# Mutating a nanobody against a FANCL C-terminal domain-containing protein

The target is a FANCL C-terminal domain-containing protein from rosids.

Target sequence: MPPDVEKNDQQVECGICYAQSLPIDDELRDNSGTGTDYTCDNTSCNKAFHSICLVDWLRSITTTRQSFDVLFGSCPYCSEPVAVKINSVKR

Starting nanobody, numbered sequentially: QVQLQESGGGLVQPGGSLRLSCTASESFSYYFPMGWYRQISGKERELVARIFIRYGYLDYSDSVKGRFTITRDNTKNTVYLQMNSLKRGDTAVYYCNAALARGRRPRRIWGQGTQVTVSS

All structures and binding effects described here are inferred by computation, not measured.

## Trial 1: tyrosine 31 to phenylalanine, arginine 54 to leucine, proline 106 to glycine

In the starting binder, our first baseline, Tyr31 (CDR1) has no steady contact and Arg54 (CDR2) forms a salt bridge with target Asp56. Pro106 (CDR3) rests against target Ile16, Pro76 and Tyr77, with a backbone hydrogen bond to Tyr18. The predicted effect is negative. No reliable binding pose emerges, and no single mutation can be blamed.

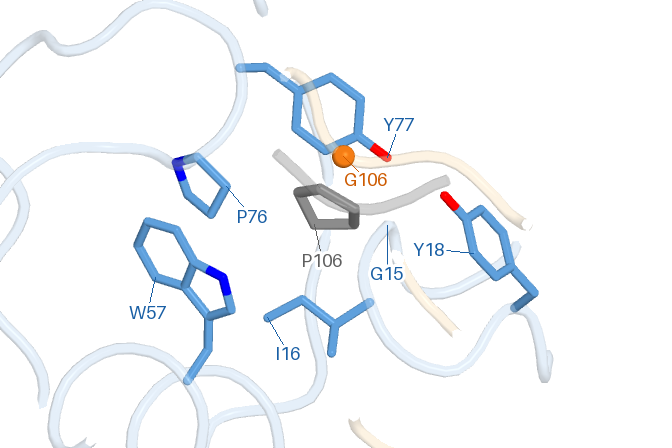
Proline 106 (gray) to glycine (orange), with target Ile16, Pro76 and Tyr77 in blue. In every panel, a dashed line is a polar contact in that particular model; the text counts only contacts that most of the models share.

## Trial 2: alanine 101 to lysine

The backbone of Ala101 in CDR3 hydrogen-bonds to target Trp57. Lysine is inferior by the score. The binder's placement becomes uncertain, so contacts offer no explanation.

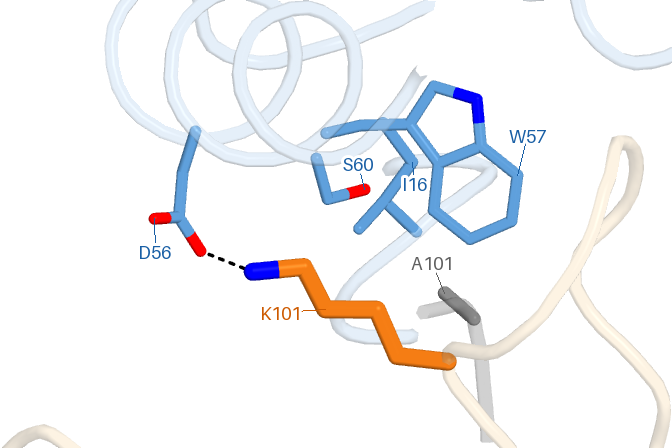
Alanine 101 to lysine, near target Trp57 and Ser60.

## Trial 3: alanine 99 to glycine, glycine 103 to arginine, arginine 107 to isoleucine, arginine 108 to tryptophan

Within CDR3, Ala99, Arg107 and Arg108 engage target Tyr18, while Gly103 hydrogen-bonds to target Ser60. Together the mutations have a negative predicted effect. The pose is unresolved, perhaps because several partners of Tyr18 change at once.

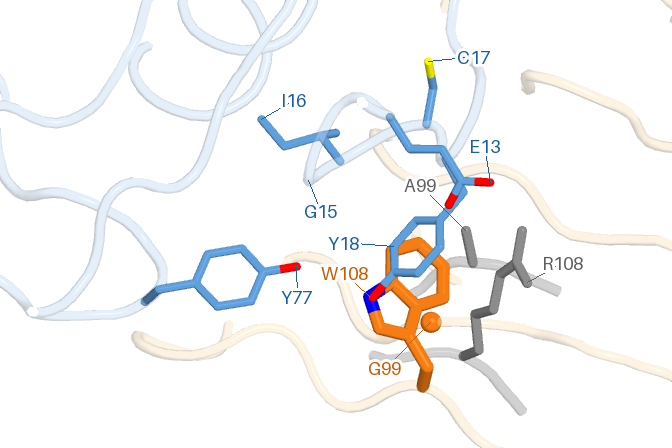
Arginine 108 to tryptophan and alanine 99 to glycine, around target Tyr18.

## Trial 4: phenylalanine 32 to leucine, arginine 54 to serine, proline 106 to serine, arginine 107 to leucine

Binder Phe32 (CDR1) lies against target Ile16 and Cys17, Arg54 pairs with target Asp56, and Pro106 and Arg107 hydrogen-bond to target Tyr18. By the score, this variant is inferior. It yields no dependable pose to interpret.

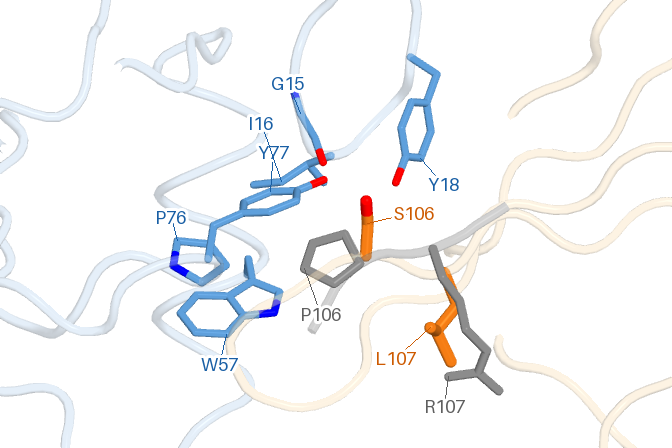
Proline 106 to serine and arginine 107 to leucine, overlaid on the baseline pose near target Tyr18.

## Trial 5: arginine 108 to tyrosine

Binder Arg108 touches target Tyr18 and hydrogen-bonds to its backbone. The predicted effect is negative. With placement uncertain, we can only infer that a rigid ring fits less well than a flexible polar chain.

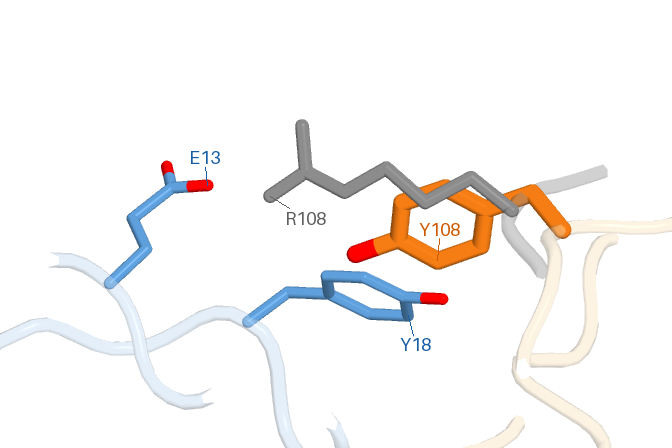
Arginine 108 to tyrosine, beside target Glu13 and Tyr18.

## Trial 6: arginine 50 to phenylalanine

Arg50 in CDR2 contacts target Ala19 and hydrogen-bonds to the backbone of Tyr18. Phenylalanine proves inferior by the score and gives no clear pose. A bulky nonpolar ring may be a poor neighbor for that polar backbone.

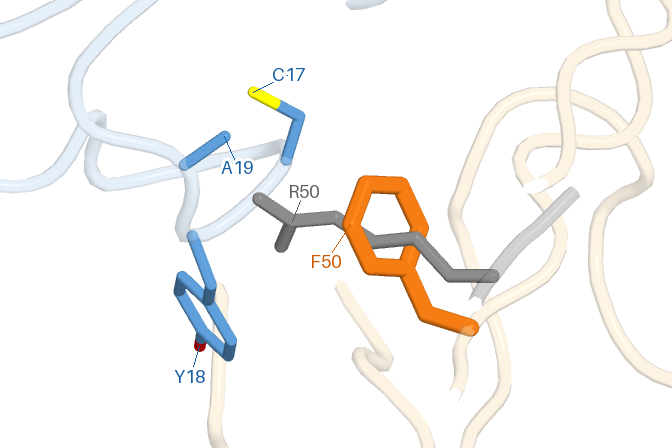
Arginine 50 to phenylalanine, near target Tyr18 and Ala19.

## Trial 7: proline 106 to tryptophan

Binder Pro106 sits among target Ile16, Pro76 and Tyr77. Tryptophan has a negative predicted effect. The pose is unreliable, but the double ring may be too large for this hydrophobic patch.

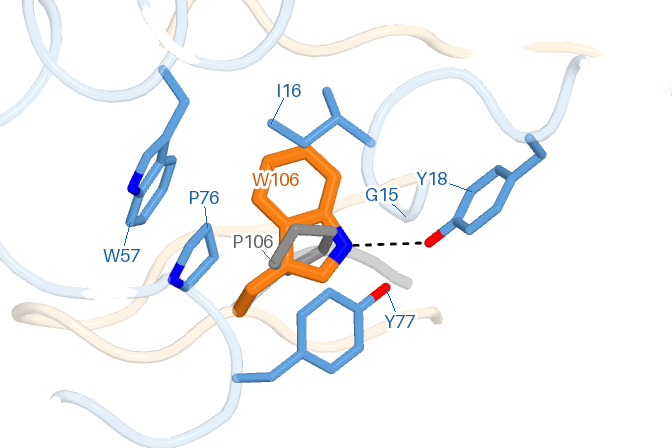
Proline 106 to tryptophan, among target Ile16, Pro76 and Tyr77.

## Trial 8: phenylalanine 32 to tyrosine, tyrosine 55 to arginine, tyrosine 57 to histidine, proline 106 to alanine

Binder Phe32 and Pro106 share target Ile16. In CDR2, Tyr55 touches target Ile52, and Tyr57 covers target Pro23, Asp25, Glu27 and Leu28. The combination is inferior by the score. No convincing pose results; smaller side chains at 57 and 106 could sacrifice packing.

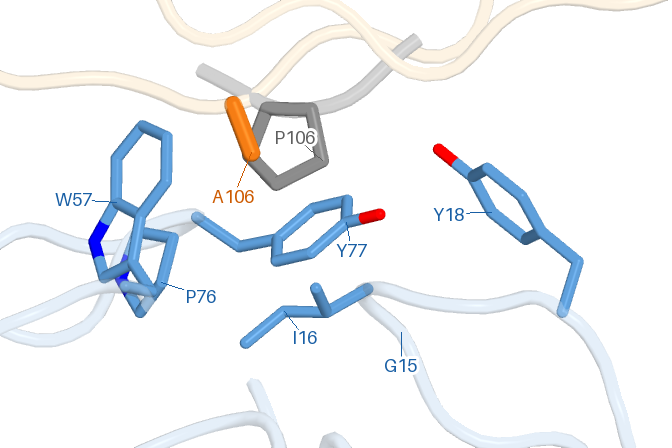
Proline 106 to alanine, near target Ile16 and Tyr77.

## Trial 9: arginine 54 to lysine, tyrosine 55 to arginine, arginine 104 to isoleucine, proline 106 to lysine

The original binder residues meet target Asp56, Ile52, Trp57 and the Ile16 patch, respectively. The predicted effect is negative, and placement is uncertain. Putting a charge into the nonpolar surroundings of position 106 is one plausible cost.

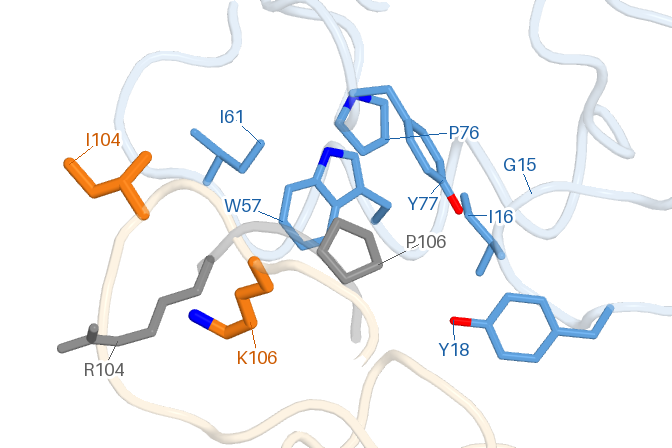
Proline 106 to lysine and arginine 104 to isoleucine, near target Trp57 and Pro76.

## Trial 10: arginine 50 to tyrosine, phenylalanine 52 to methionine, arginine 54 to serine, arginine 104 to tryptophan

Phe52 in CDR2 rests on target Cys17, Ala19 and Pro23. The three binder arginines bond to target Tyr18, Asp56 and Trp57, respectively. This set is inferior by the score. Without a trustworthy pose, the cause stays open.

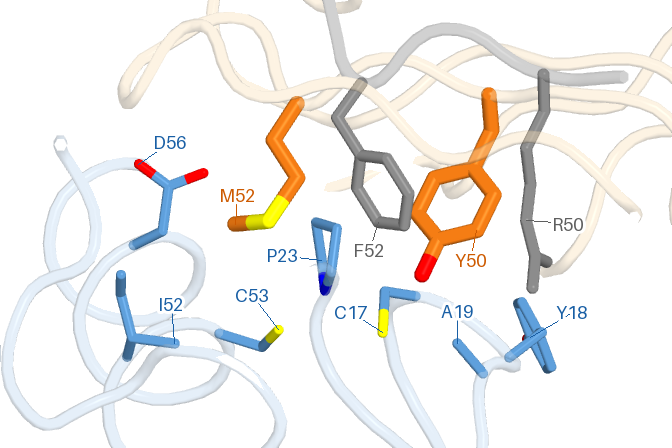
Phenylalanine 52 to methionine and arginine 50 to tyrosine, near target Cys17 and Ala19.

## Trial 11: phenylalanine 52 to tryptophan

This mutation enlarges the binder ring lying on target Cys17, Ala19 and Pro23. The predicted effect is strongly positive, and the variant becomes the baseline.

Trp52 keeps the same partners. Elsewhere, binder Phe32 gains target Cys53 and Trp57, and binder Arg102 hydrogen-bonds to the backbone of target Asp56. The broader ring probably covers this nonpolar surface better and helps the neighboring loops settle.

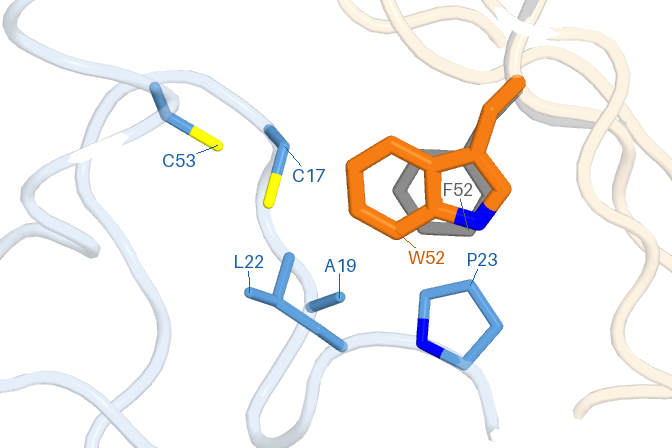
Phenylalanine 52 to tryptophan, against target Cys17, Ala19 and Pro23.

## Trial 12: phenylalanine 32 to tyrosine, arginine 50 to phenylalanine, tryptophan 52 to phenylalanine, arginine 54 to glycine

Binder Phe32 now touches target Ile16, Cys17, Cys53, Asp56 and Trp57. Binder Arg50 and Trp52 share target Ala19, and Arg54 pairs with target Asp56. The variant is far inferior by the score, with no settled pose. Undoing the tryptophan gain and repeating the mutation of trial 6 likely both contribute.

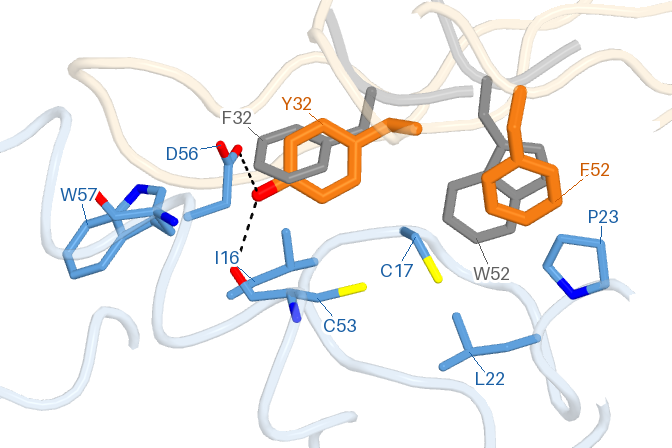
Phenylalanine 32 to tyrosine and tryptophan 52 to phenylalanine, around target Cys17.

## Trial 13: alanine 101 to lysine

On this baseline, binder Ala101 still makes its backbone hydrogen bond to target Trp57. The predicted effect is strongly negative. No reliable contacts remain to show why.

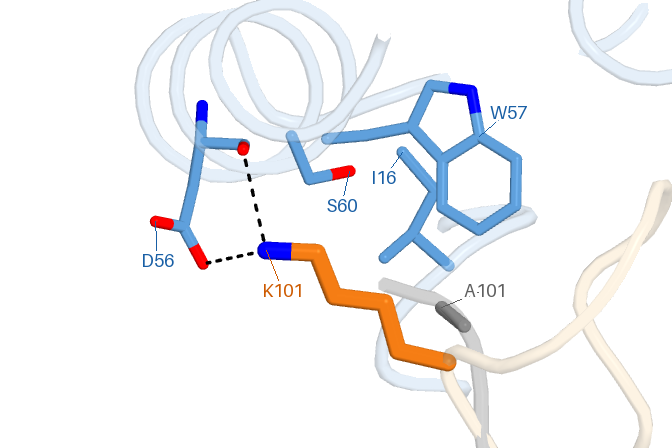
Alanine 101 to lysine, beside target Asp56, Trp57 and Ser60.

## Trial 14: proline 33 to asparagine, tyrosine 55 to arginine, tyrosine 57 to tryptophan

Binder Pro33 (CDR1) touches target Cys17, Tyr55 hydrogen-bonds to target Asp56, and Tyr57 lies on target Pro23, Asp25 and Leu28. The result is superior by the score, so all three mutations enter the baseline.

Asn33 hydrogen-bonds to the backbone of target Cys17, and Arg55 forms salt bridges with target Glu27 and Asp56. Binder Trp57 extends to target Ile52 and Glu27, hydrogen-bonding to the latter. These additions appear to outweigh the loss of binder Arg54's salt bridge and some Phe32 packing, though the credit cannot be divided.

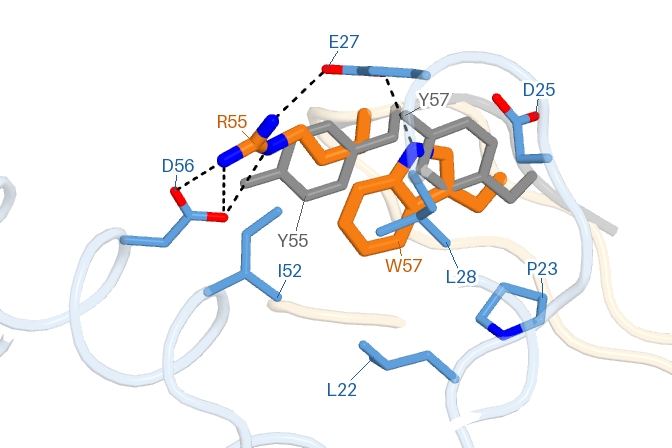
Tyrosine 57 to tryptophan and tyrosine 55 to arginine, near target Glu27, Ile52 and Asp56.

## Trial 15: arginine 50 to leucine, tryptophan 52 to valine, tryptophan 57 to phenylalanine

Binder Arg50 touches target Ala19, while both CDR2 tryptophans cover the surface around target Pro23. A large negative effect is predicted. The pose is uncertain, but smaller side chains probably cover less, and phenylalanine's ring cannot hydrogen-bond to target Glu27.

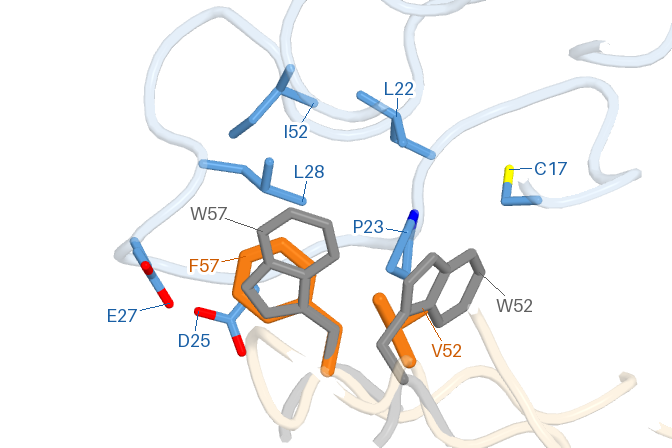
Tryptophan 57 to phenylalanine and tryptophan 52 to valine, overlaid on the baseline pose near target Pro23.

## Trial 16: phenylalanine 32 to isoleucine, tryptophan 52 to phenylalanine, arginine 55 to lysine, arginine 108 to threonine

Binder Phe32 touches target Ile16, and Trp52 covers target Cys17, Ala19 and Pro23. Arg55 bridges target Glu27 and Asp56, while Arg108 engages target Glu13 and Tyr18. The predicted effect is roughly neutral, and the baseline stays.

Phe52 loses target Ala19, Lys55 keeps only Glu27, and Thr108 only touches Tyr18. Gains may compensate: Ile32 adds target Cys17, and binder Arg54 and Arg102 form salt bridges with target Asp56.

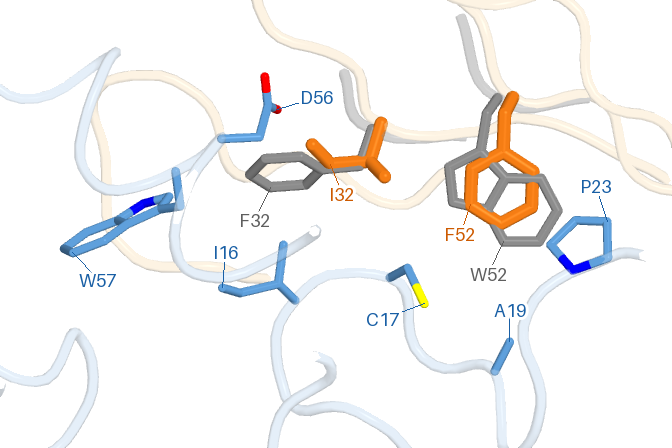
Tryptophan 52 to phenylalanine and phenylalanine 32 to isoleucine, near target Ile16, Cys17 and Pro23.

## Trial 17: arginine 50 to threonine, arginine 104 to lysine, proline 106 to isoleucine, arginine 108 to asparagine

Binder Arg50 meets target Ala19, and Arg104 meets target Trp57 and Cys75. Pro106 occupies its hydrophobic patch, with Arg108 at target Glu13 and Tyr18. The variant is about level by the score and is not kept.

Thr50 has no steady partner, Lys104 only grazes the target, and Asn108 loses the Glu13 salt bridge. Ile106 adds packing against target Tyr18 and Trp57, which may offset those losses.

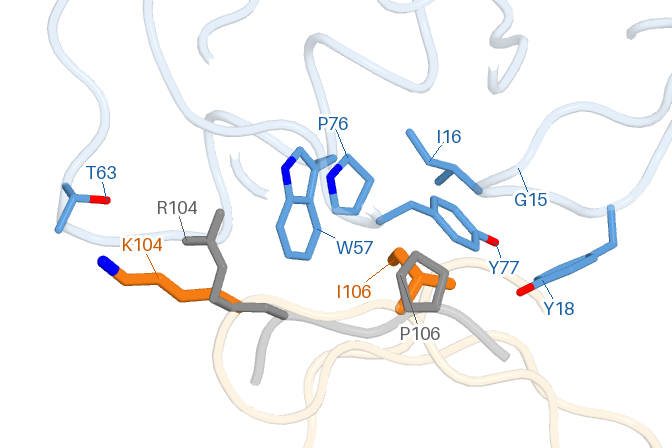
Proline 106 to isoleucine and arginine 104 to lysine, near target Trp57, Pro76 and Tyr77.

## Trial 18: tyrosine 30 to asparagine, leucine 100 to alanine, alanine 101 to lysine, arginine 104 to asparagine

Tyr30 (CDR1) and Leu100 (CDR3) lack steady contacts. Binder Ala101 brushes target Trp57, while Arg104 lies against it and hydrogen-bonds to the backbone of target Cys75. The predicted effect is positive, and all four mutations are kept.

Lys101 rests on target Trp57 and hydrogen-bonds to the backbone of Ser60; binder Pro106 also reaches that tryptophan. Asn104 makes only glancing contact, and Asn30 and Ala100 make no steady contact. Since lysine alone is unfavorable in trials 2 and 13, the accompanying mutations or those of trial 14 may help accommodate it.

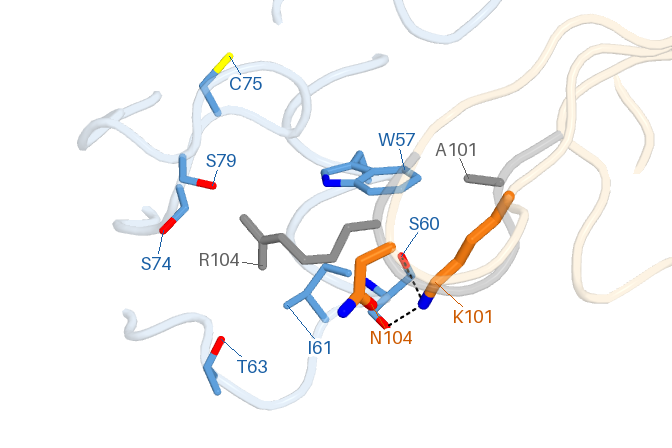
Arginine 104 to asparagine and alanine 101 to lysine, near target Trp57 and Ser60.

## What the predictions favor

The best design combines trials 11, 14 and 18 and is far superior to the start by the score, with a confidently modelled interface.

Its sequence: QVQLQESGGGLVQPGGSLRLSCTASESFSNYFNMGWYRQISGKERELVARIWIRRGWLDYSDSVKGRFTITRDNTKNTVYLQMNSLKRGDTAVYYCNAAAKRGNRPRRIWGQGTQVTVSS

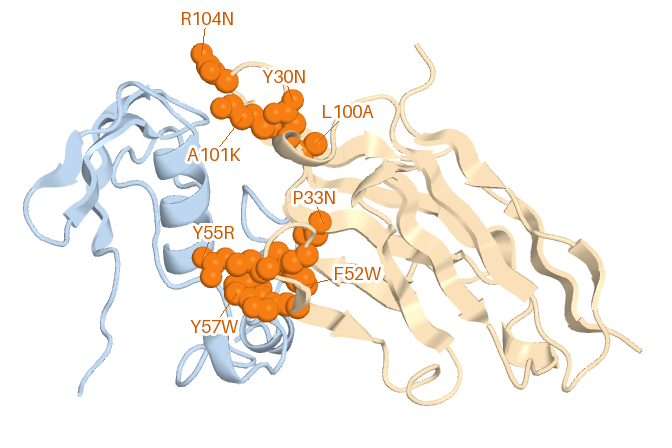
The whole complex, with the target pale blue, the binder pale orange and mutated side chains as orange spheres.

The predictions favor large aromatics at binder positions 52 and 57, around target Pro23, with tryptophan at 52 the only gain isolated by a single mutation. As part of a group, they favor a positive side chain at 55 for target Glu27 and Asp56, and asparagine at 33 for the backbone of target Cys17.

Hydrophobic residues at binder positions 32 and 106 cover target Ile16, with proline or isoleucine accepted at 106. Arginine at 108 suits target Glu13 and Tyr18, although smaller polar residues are tolerated in combination.

The predictions argue against aromatic rings at binder positions 50 and 108, tryptophan at 106, and shrinking both CDR2 tryptophans together. Lysine at 101 is favored only alongside other changes.